# Mutating a minibinder against 7-carboxy-7-deazaguanine synthase

The target is 7-carboxy-7-deazaguanine synthase from an unclassified member of Candidatus Omnitrophota.

Target sequence: MKGRISEIFSSIQGEGVYAGQKQIFVRFSGCNLSCGYCDTDFKTFQEYSASELYSEIESLGRDFHSISFTGGEPLLQNDFLAELLSIVKRKRYKTYLETNGTLPKSLDQLINNVDIVAMDIKLPSSGGLDDFWQAHRDFLSIARGKEVFIKAVICLSTADKDVIAMYDMLQEMKYSGIVVLQPNSFEMDKLDEQLALFKKYGEGYSFHICVIPQMHKLMGVR

Starting binder sequence: MKIDITFEEFMELLKFYPFLLRIHQKRLNNGRPDEELSKFLDKMEDIVFDLAEQFFEEEERKR

Every structure and every change in binding described here is a computed prediction, not a measurement.

## Step 1: F56L

The starting design is the first baseline. Its F56, on helix 2, rests against the target's L218 and M219. Leucine here is predicted to be tolerated, and the baseline stays. L56 keeps only L218, but binder F10 now reaches that residue too, perhaps making up for the smaller side chain.

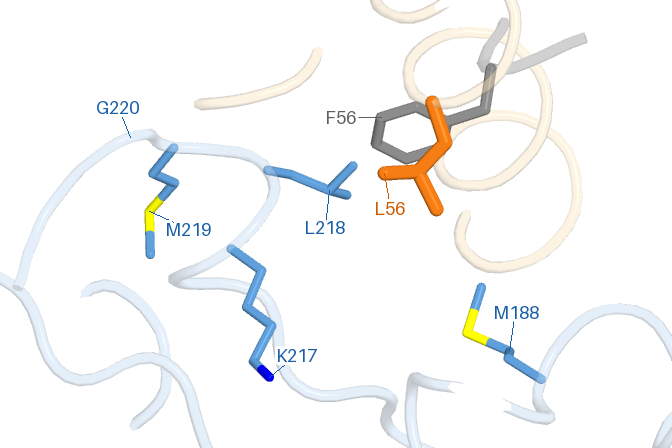
F56L, with the old side chain in gray, the new one in orange, and target residues including L218 and M219 in blue. Only one of the repeated predictions is pictured each time, with dashes for its possible hydrogen bonds; the text follows the consensus of the predictions, so the two can differ.

## Step 2: N29L

On binder helix 1, N29 just grazes the target's S176 and G177. The mutation is predicted to weaken binding and is dropped. L29 lies against target E147 and G177, while binder Q25 trades its hydrogen bond to E147 for one to the target backbone at V148. A greasy side chain may be a poor neighbour for that carboxylate.

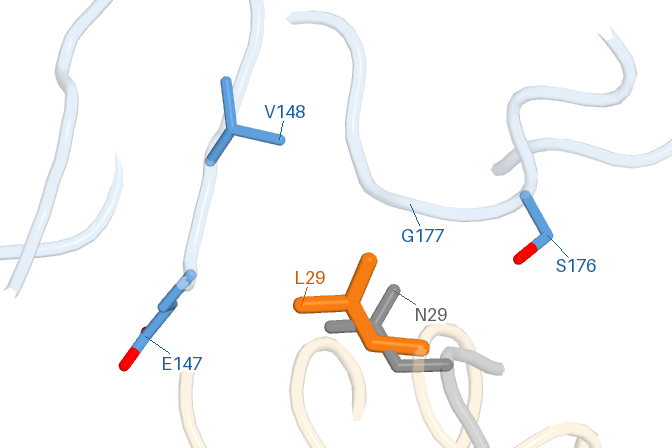
N29L beside target residues E147, S176 and G177.

## Step 3: L14I

The binder's L14, on helix 1, touches target methionines M215 and M219. Isoleucine is predicted to be harmless but is not adopted. It holds M215 and lets go of M219, suggesting that this hydrophobic spot accepts some variation in shape.

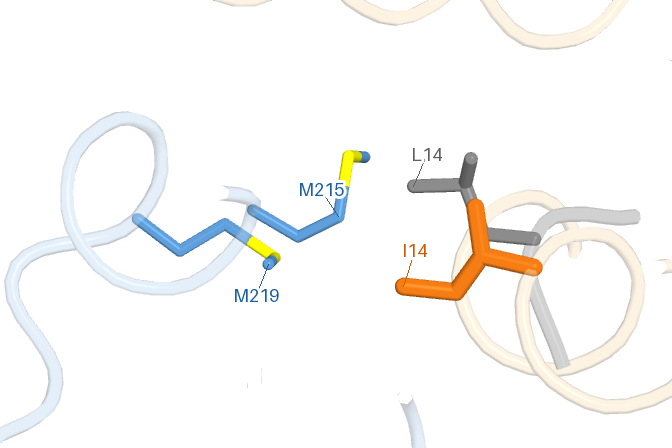
L14I with target residues M215 and M219.

## Step 4: N29K

Binder N29, in faint contact with target S176 and G177, now becomes lysine. Predicted binding is essentially unchanged, as is the baseline. K29 donates a hydrogen bond to the target backbone at K146, which may be worth little more than a bond to water.

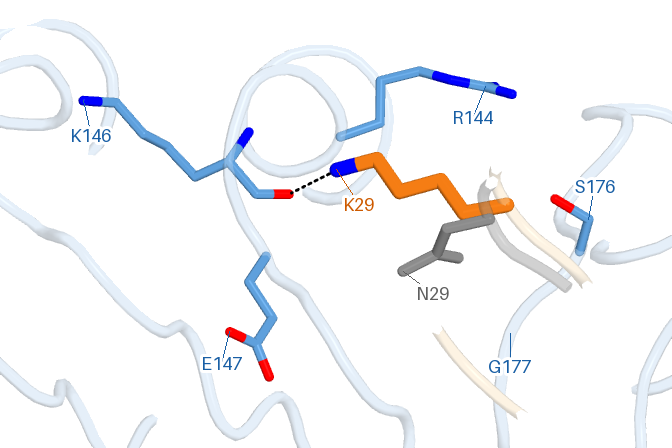
N29K near target residues K146, S176 and G177.

## Step 5: L28E

Next door, binder L28 leans on the target loop at S176 and G177, and its backbone forms a hydrogen bond with S176. With glutamate, the modelled interaction gets weaker, so leucine stays. E28 finds no lasting partner, the binder shifts, and its S38 loses a hydrogen bond to target H208. A charged group probably prefers solvent to the surface that leucine covered.

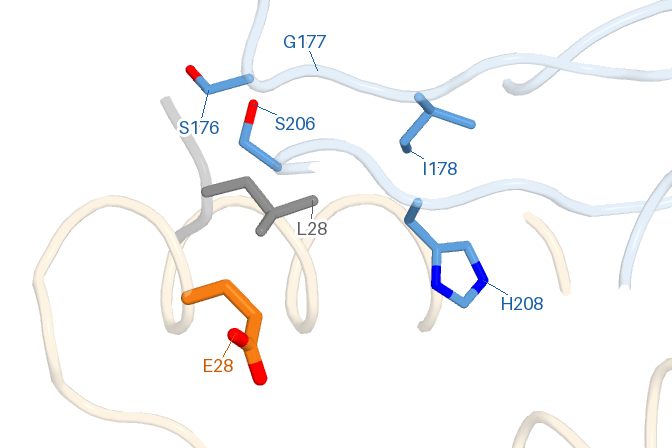
L28E with target residues S176, G177 and H208.

## Step 6: Y17I + D42S + F49Q + A52Q

Binder Y17, on helix 1, sits against target I212. On helix 2, D42 forms a salt bridge with target K199, F49 covers target M188, D192 and V211, and A52 meets target L218. The combination is predicted to be severely damaging and is discarded.

Q52 still reaches L218, but I17 disengages, and S42 and Q49 merely brush the target. Removing aromatic packing and a charge pair together probably explains the loss, though their shares cannot be separated.

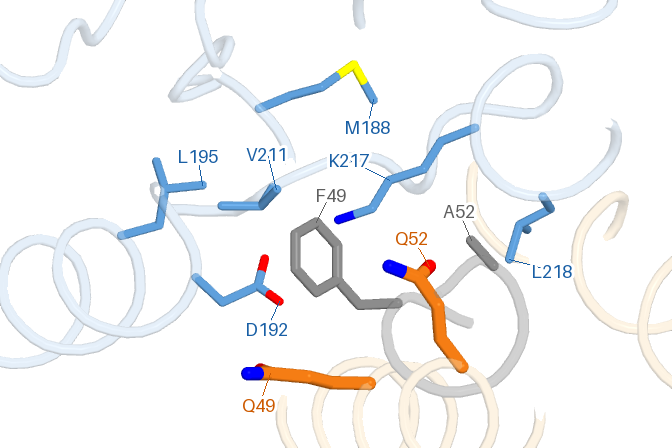
F49Q + A52Q among target residues M188, D192, V211 and L218.

## Step 7: L28M + N29K + F49I + E59L

Binder L28 and, more loosely, N29 adjoin target S176 and G177. Binder F49 spans target M188, D192 and V211, while E59, late in helix 2, has no stable partner. This set is predicted to be tolerated, without displacing the baseline.

M28 extends its reach to target I178, F207 and H208, and L59 finds target L218. K29 only skims S176, and I49 retains just V211. Packing gained in some places may offset packing lost in another.

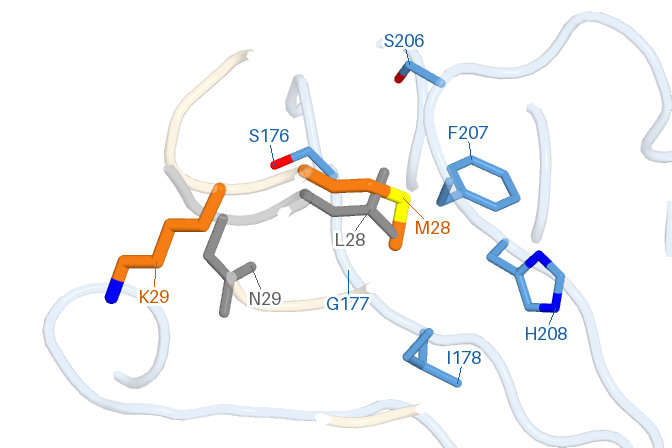
L28M + N29K alongside target residues S176, I178, F207 and H208.

## Step 8: R22V

From binder helix 1, R22 lies along target V17 and Y18 and donates a hydrogen bond to the backbone of V17. The valine variant is predicted to bind far more weakly and is set aside. V22 still touches both residues, but its side chain cannot form the bond, and binder Y17 slips off target I212. Arginine's polar tip probably helps hold the helix in place.

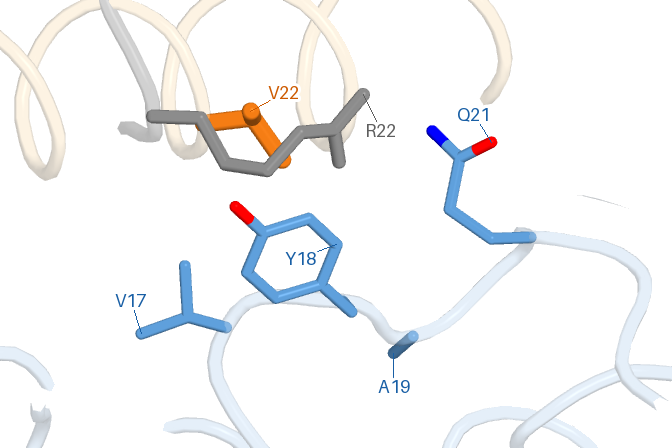
R22V next to target residues V17, Y18 and A19.

## Step 9: P18T

One turn earlier, binder P18 contacts A19 in the same target loop. Threonine is predicted to strengthen binding greatly, and this design becomes the baseline.

T18 nestles against target V17 and A19 and forms a hydrogen bond with the A19 backbone. Nearby, binder F10, L14 and K15 pick up target M215, A19 and G20, respectively. Threonine offers a hydroxyl that proline lacks, and removing a proline may also let the helix settle more comfortably. Either effect could contribute.

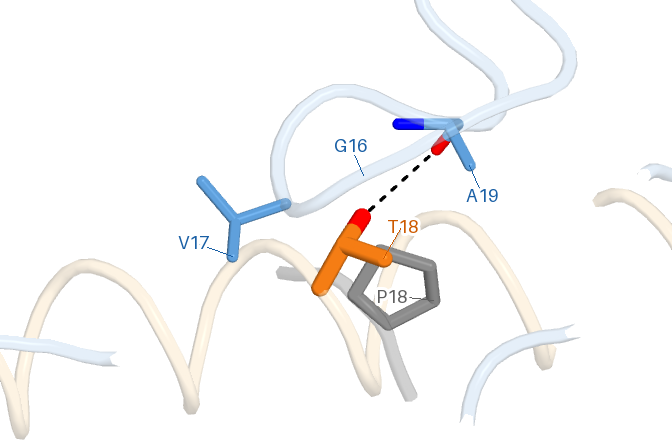
P18T with target residues G16, V17 and A19.

## Step 10: N29K

In the new baseline, binder N29 makes a hydrogen bond to target S176. Lysine is again predicted to be harmless and is not retained. K29 bonds to the target backbone at K146, and its own backbone pairs with that of S176. This looks like an even exchange of polar contacts.

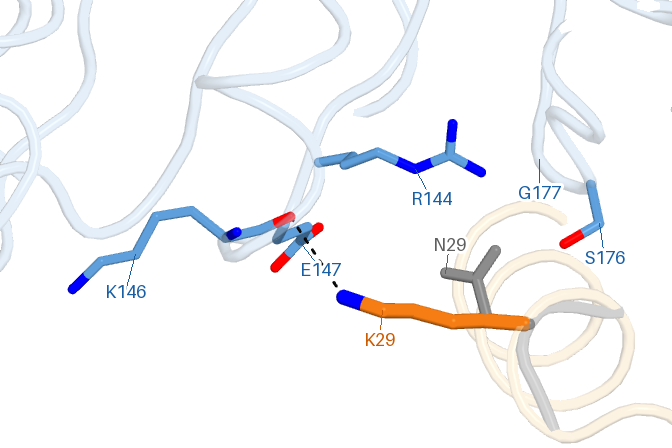
N29K amid target residues K146, E147 and S176.

## Step 11: E45R + F49Y + A52K + F55Y

All four mutations fall on binder helix 2. E45 forms a salt bridge with target K199, touches C210 and bonds to the V211 backbone. F49 now contacts target M188, V211 and P213, while A52 and F55 meet target M215 and L218, respectively. The modelled interaction gets much weaker, and the baseline stands.

R45 puts a positive charge beside K199 and loses the backbone bond. Y49 keeps only P213 and Y55 comes away, although K52 adds packing. Charge repulsion is a plausible cause, but it is not tested alone.

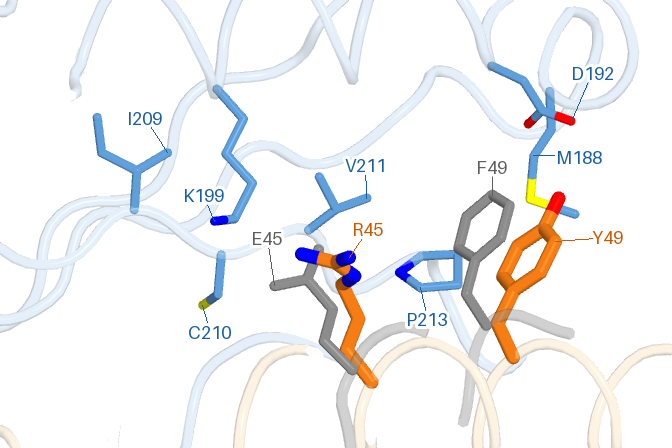
E45R + F49Y facing target residues K199, V211 and P213.

## Step 12: K15R + N29K + F56L + E60D

On binder helix 1, K15 touches target G20 and N29 bonds to target S176. On helix 2, F56 rests on target M188 and L218, and E60 pairs with target K217. Together the mutations are predicted to be advantageous, and all four enter the baseline.

R15 stays on G20, K29 makes a backbone-to-backbone hydrogen bond with S176, L56 adds K217 to its contacts, and D60 preserves the salt bridge. Binder Q25 also regains its bond to target E147. Small adjustments may be adding up, but no single mutation can take the credit: N29K and F56L each looked neutral alone, and the others are not isolated.

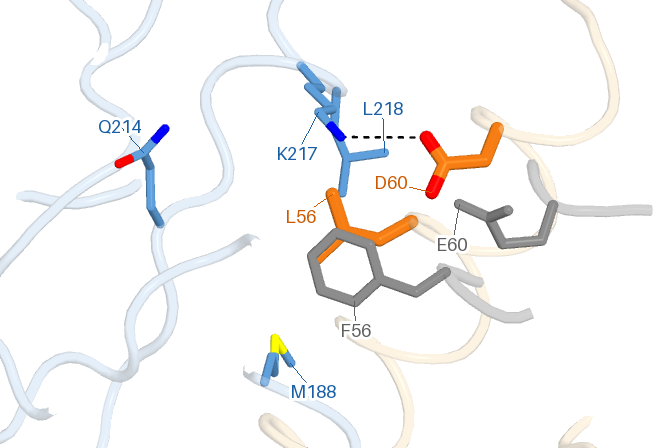
F56L + E60D with target residues M188, K217 and L218.

## Step 13: M11T + L21W + R22Y + E53Y

Along binder helix 1, M11 contacts target M219, L21 contacts target C210, and R22 holds the target loop at V17 and Y18. On helix 2, E53 touches target M188. These changes are predicted to be very harmful, and none is kept.

W21 spreads onto target I178 and H208, and Y53 stays on M188. However, T11 leaves M219, and Y22 loses the bond to the V17 backbone. That echoes R22V, so losing arginine is probably part of the cost.

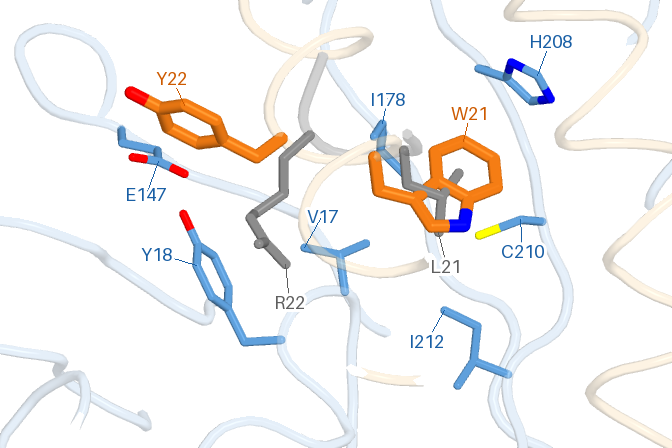
L21W + R22Y among target residues V17, Y18, I178, H208 and C210.

## Step 14: E53K

Besides touching target M188, binder E53 sits close to another negative charge, target D192. Reversing its charge is predicted to be tolerated, with no real gain, so glutamate remains. K53 keeps M188 and forms a salt bridge with D192. The contacts do not explain the flat result, though water may screen these charges.

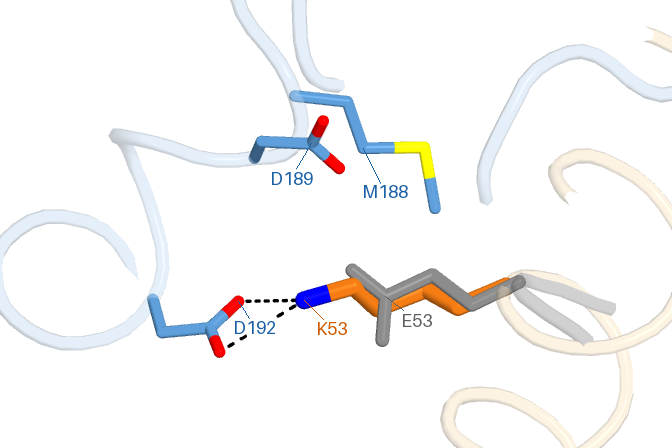
E53K beside target residues M188, D189 and D192.

## Step 15: Y17I

Binder Y17, which lies against I212 on a target strand, now changes on its own. The mutation is predicted to weaken binding sharply and is rejected. I17 makes no persistent contact, and the distant salt bridge from binder D60 to target K217 also disappears. Isoleucine is probably too short to replace the ring, which may account for some of the loss in step 6.

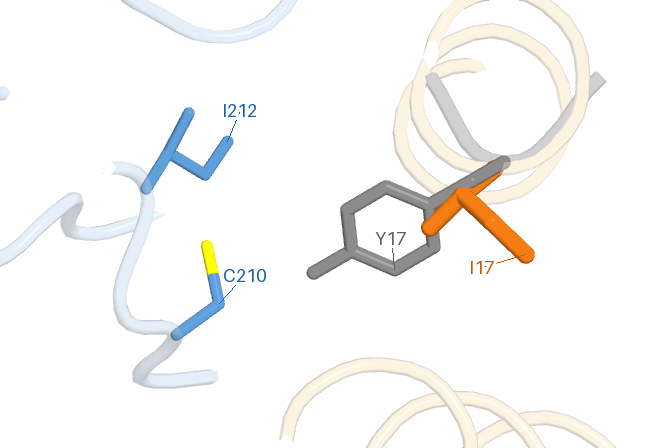
Y17I with target residues C210 and I212.

## Step 16: L14M + R15S + L28S + K29L

On binder helix 1, L14 touches target A19 and M215, and R15 touches target G20. Farther along, L28 covers target S176 and G177, and K29 bonds to the S176 backbone. This variant is predicted to bind much more weakly, leaving the baseline in place.

M14 adds target I212 and S15 bonds to target Q21, but S28 and L29 hardly reach the S176 loop. Loosening that grip is a likely cause, consistent with L28E and N29L, although the effects are entangled.

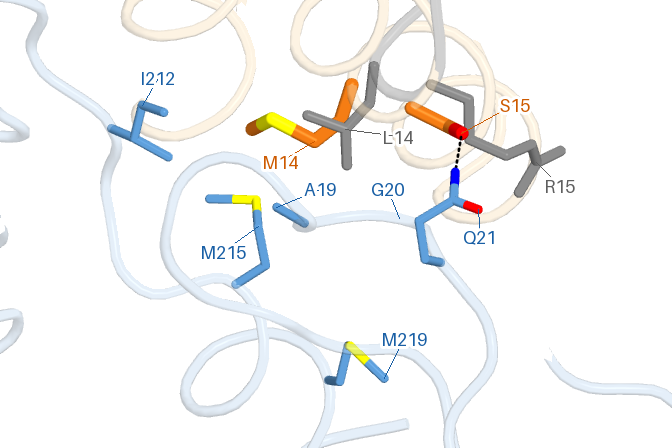
L14M + R15S near target residues A19, G20, Q21, I212 and M215.

## Step 17: L41V + E53D + L56F + E59D

On binder helix 2, L41 grazes target H208, E53 meets target M188, L56 fits against target M188, K217 and L218, and E59 also touches L218. The set is predicted to be damaging and is not carried forward.

V41 settles against H208, but D53 and D59 lose touch with the target, F56 retains only L218, and binder D60 loses its salt bridge. Aspartate carries glutamate's charge on a shorter arm, so lost reach may contribute.

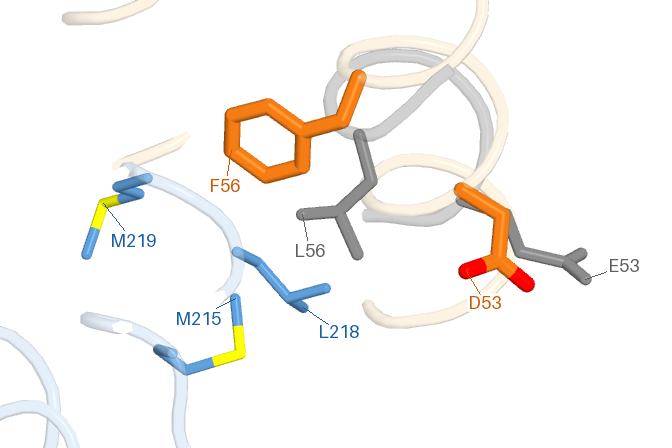
L56F + E53D with target residues M215, L218 and M219, the old binder overlaid on the new pose.

## Step 18: L21I

Binder L21 rests on C210 in a target strand. Isoleucine is predicted to be harmless, and the baseline is unchanged. I21 keeps C210 and adds target V17 and I178. The extra contacts bring no evident benefit, perhaps because the two isomers bury a similar amount of surface.

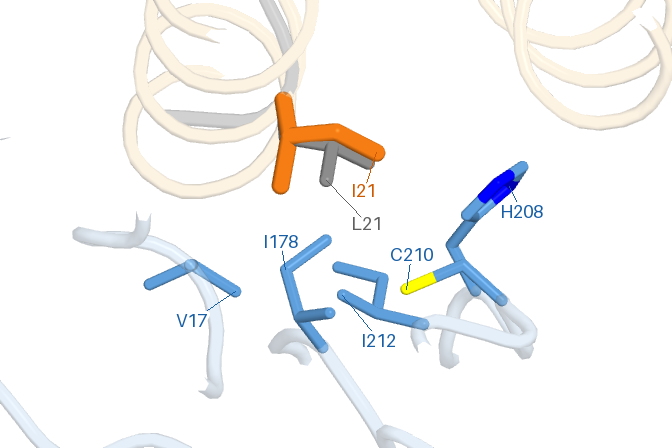
L21I with target residues V17, I178 and C210.

## What this target wants from a binder

The best design comes from step 12 and carries K15R + P18T + N29K + F56L + E60D. It is predicted to bind far more tightly than the starting design, with a confidently modelled interface.

Its sequence: MKIDITFEEFMELLRFYTFLLRIHQKRLKNGRPDEELSKFLDKMEDIVFDLAEQFLEEEDRKR

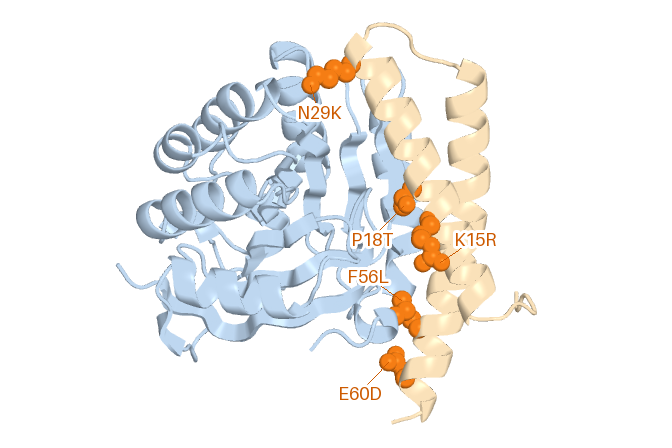
The whole final complex, with the target in pale blue, the binder in pale orange, and side chains that differ from the start as orange spheres.

The clearest lessons come from single mutations on binder helix 1. The predictions favor threonine at 18 and arginine at 22, both bonding to the backbone of the target loop from V17 to A19, and tyrosine at 17, reaching target I212. They also favor a hydrophobic side chain at binder position 28 and a polar one at 29, beside target S176. Binder positions 14 and 21 accept either leucine or isoleucine.

On binder helix 2, the evidence comes mostly from grouped mutations and is less certain. The predictions favor acidic residues at 42 and 45, facing target K199, and at 60, facing target K217. Hydrophobic side chains at 49, 55 and 56 suit the target surface around M188, V211 and L218, while binder position 53 accepts glutamate or lysine.

On this evidence, the binder should avoid isoleucine at 17, proline at 18, valine at 22, glutamate at 28, leucine at 29 and probably a positive charge at 45. An added contact or salt bridge does not always improve predicted binding, so the favored approach is to preserve the backbone hydrogen bonds and the packing around them first.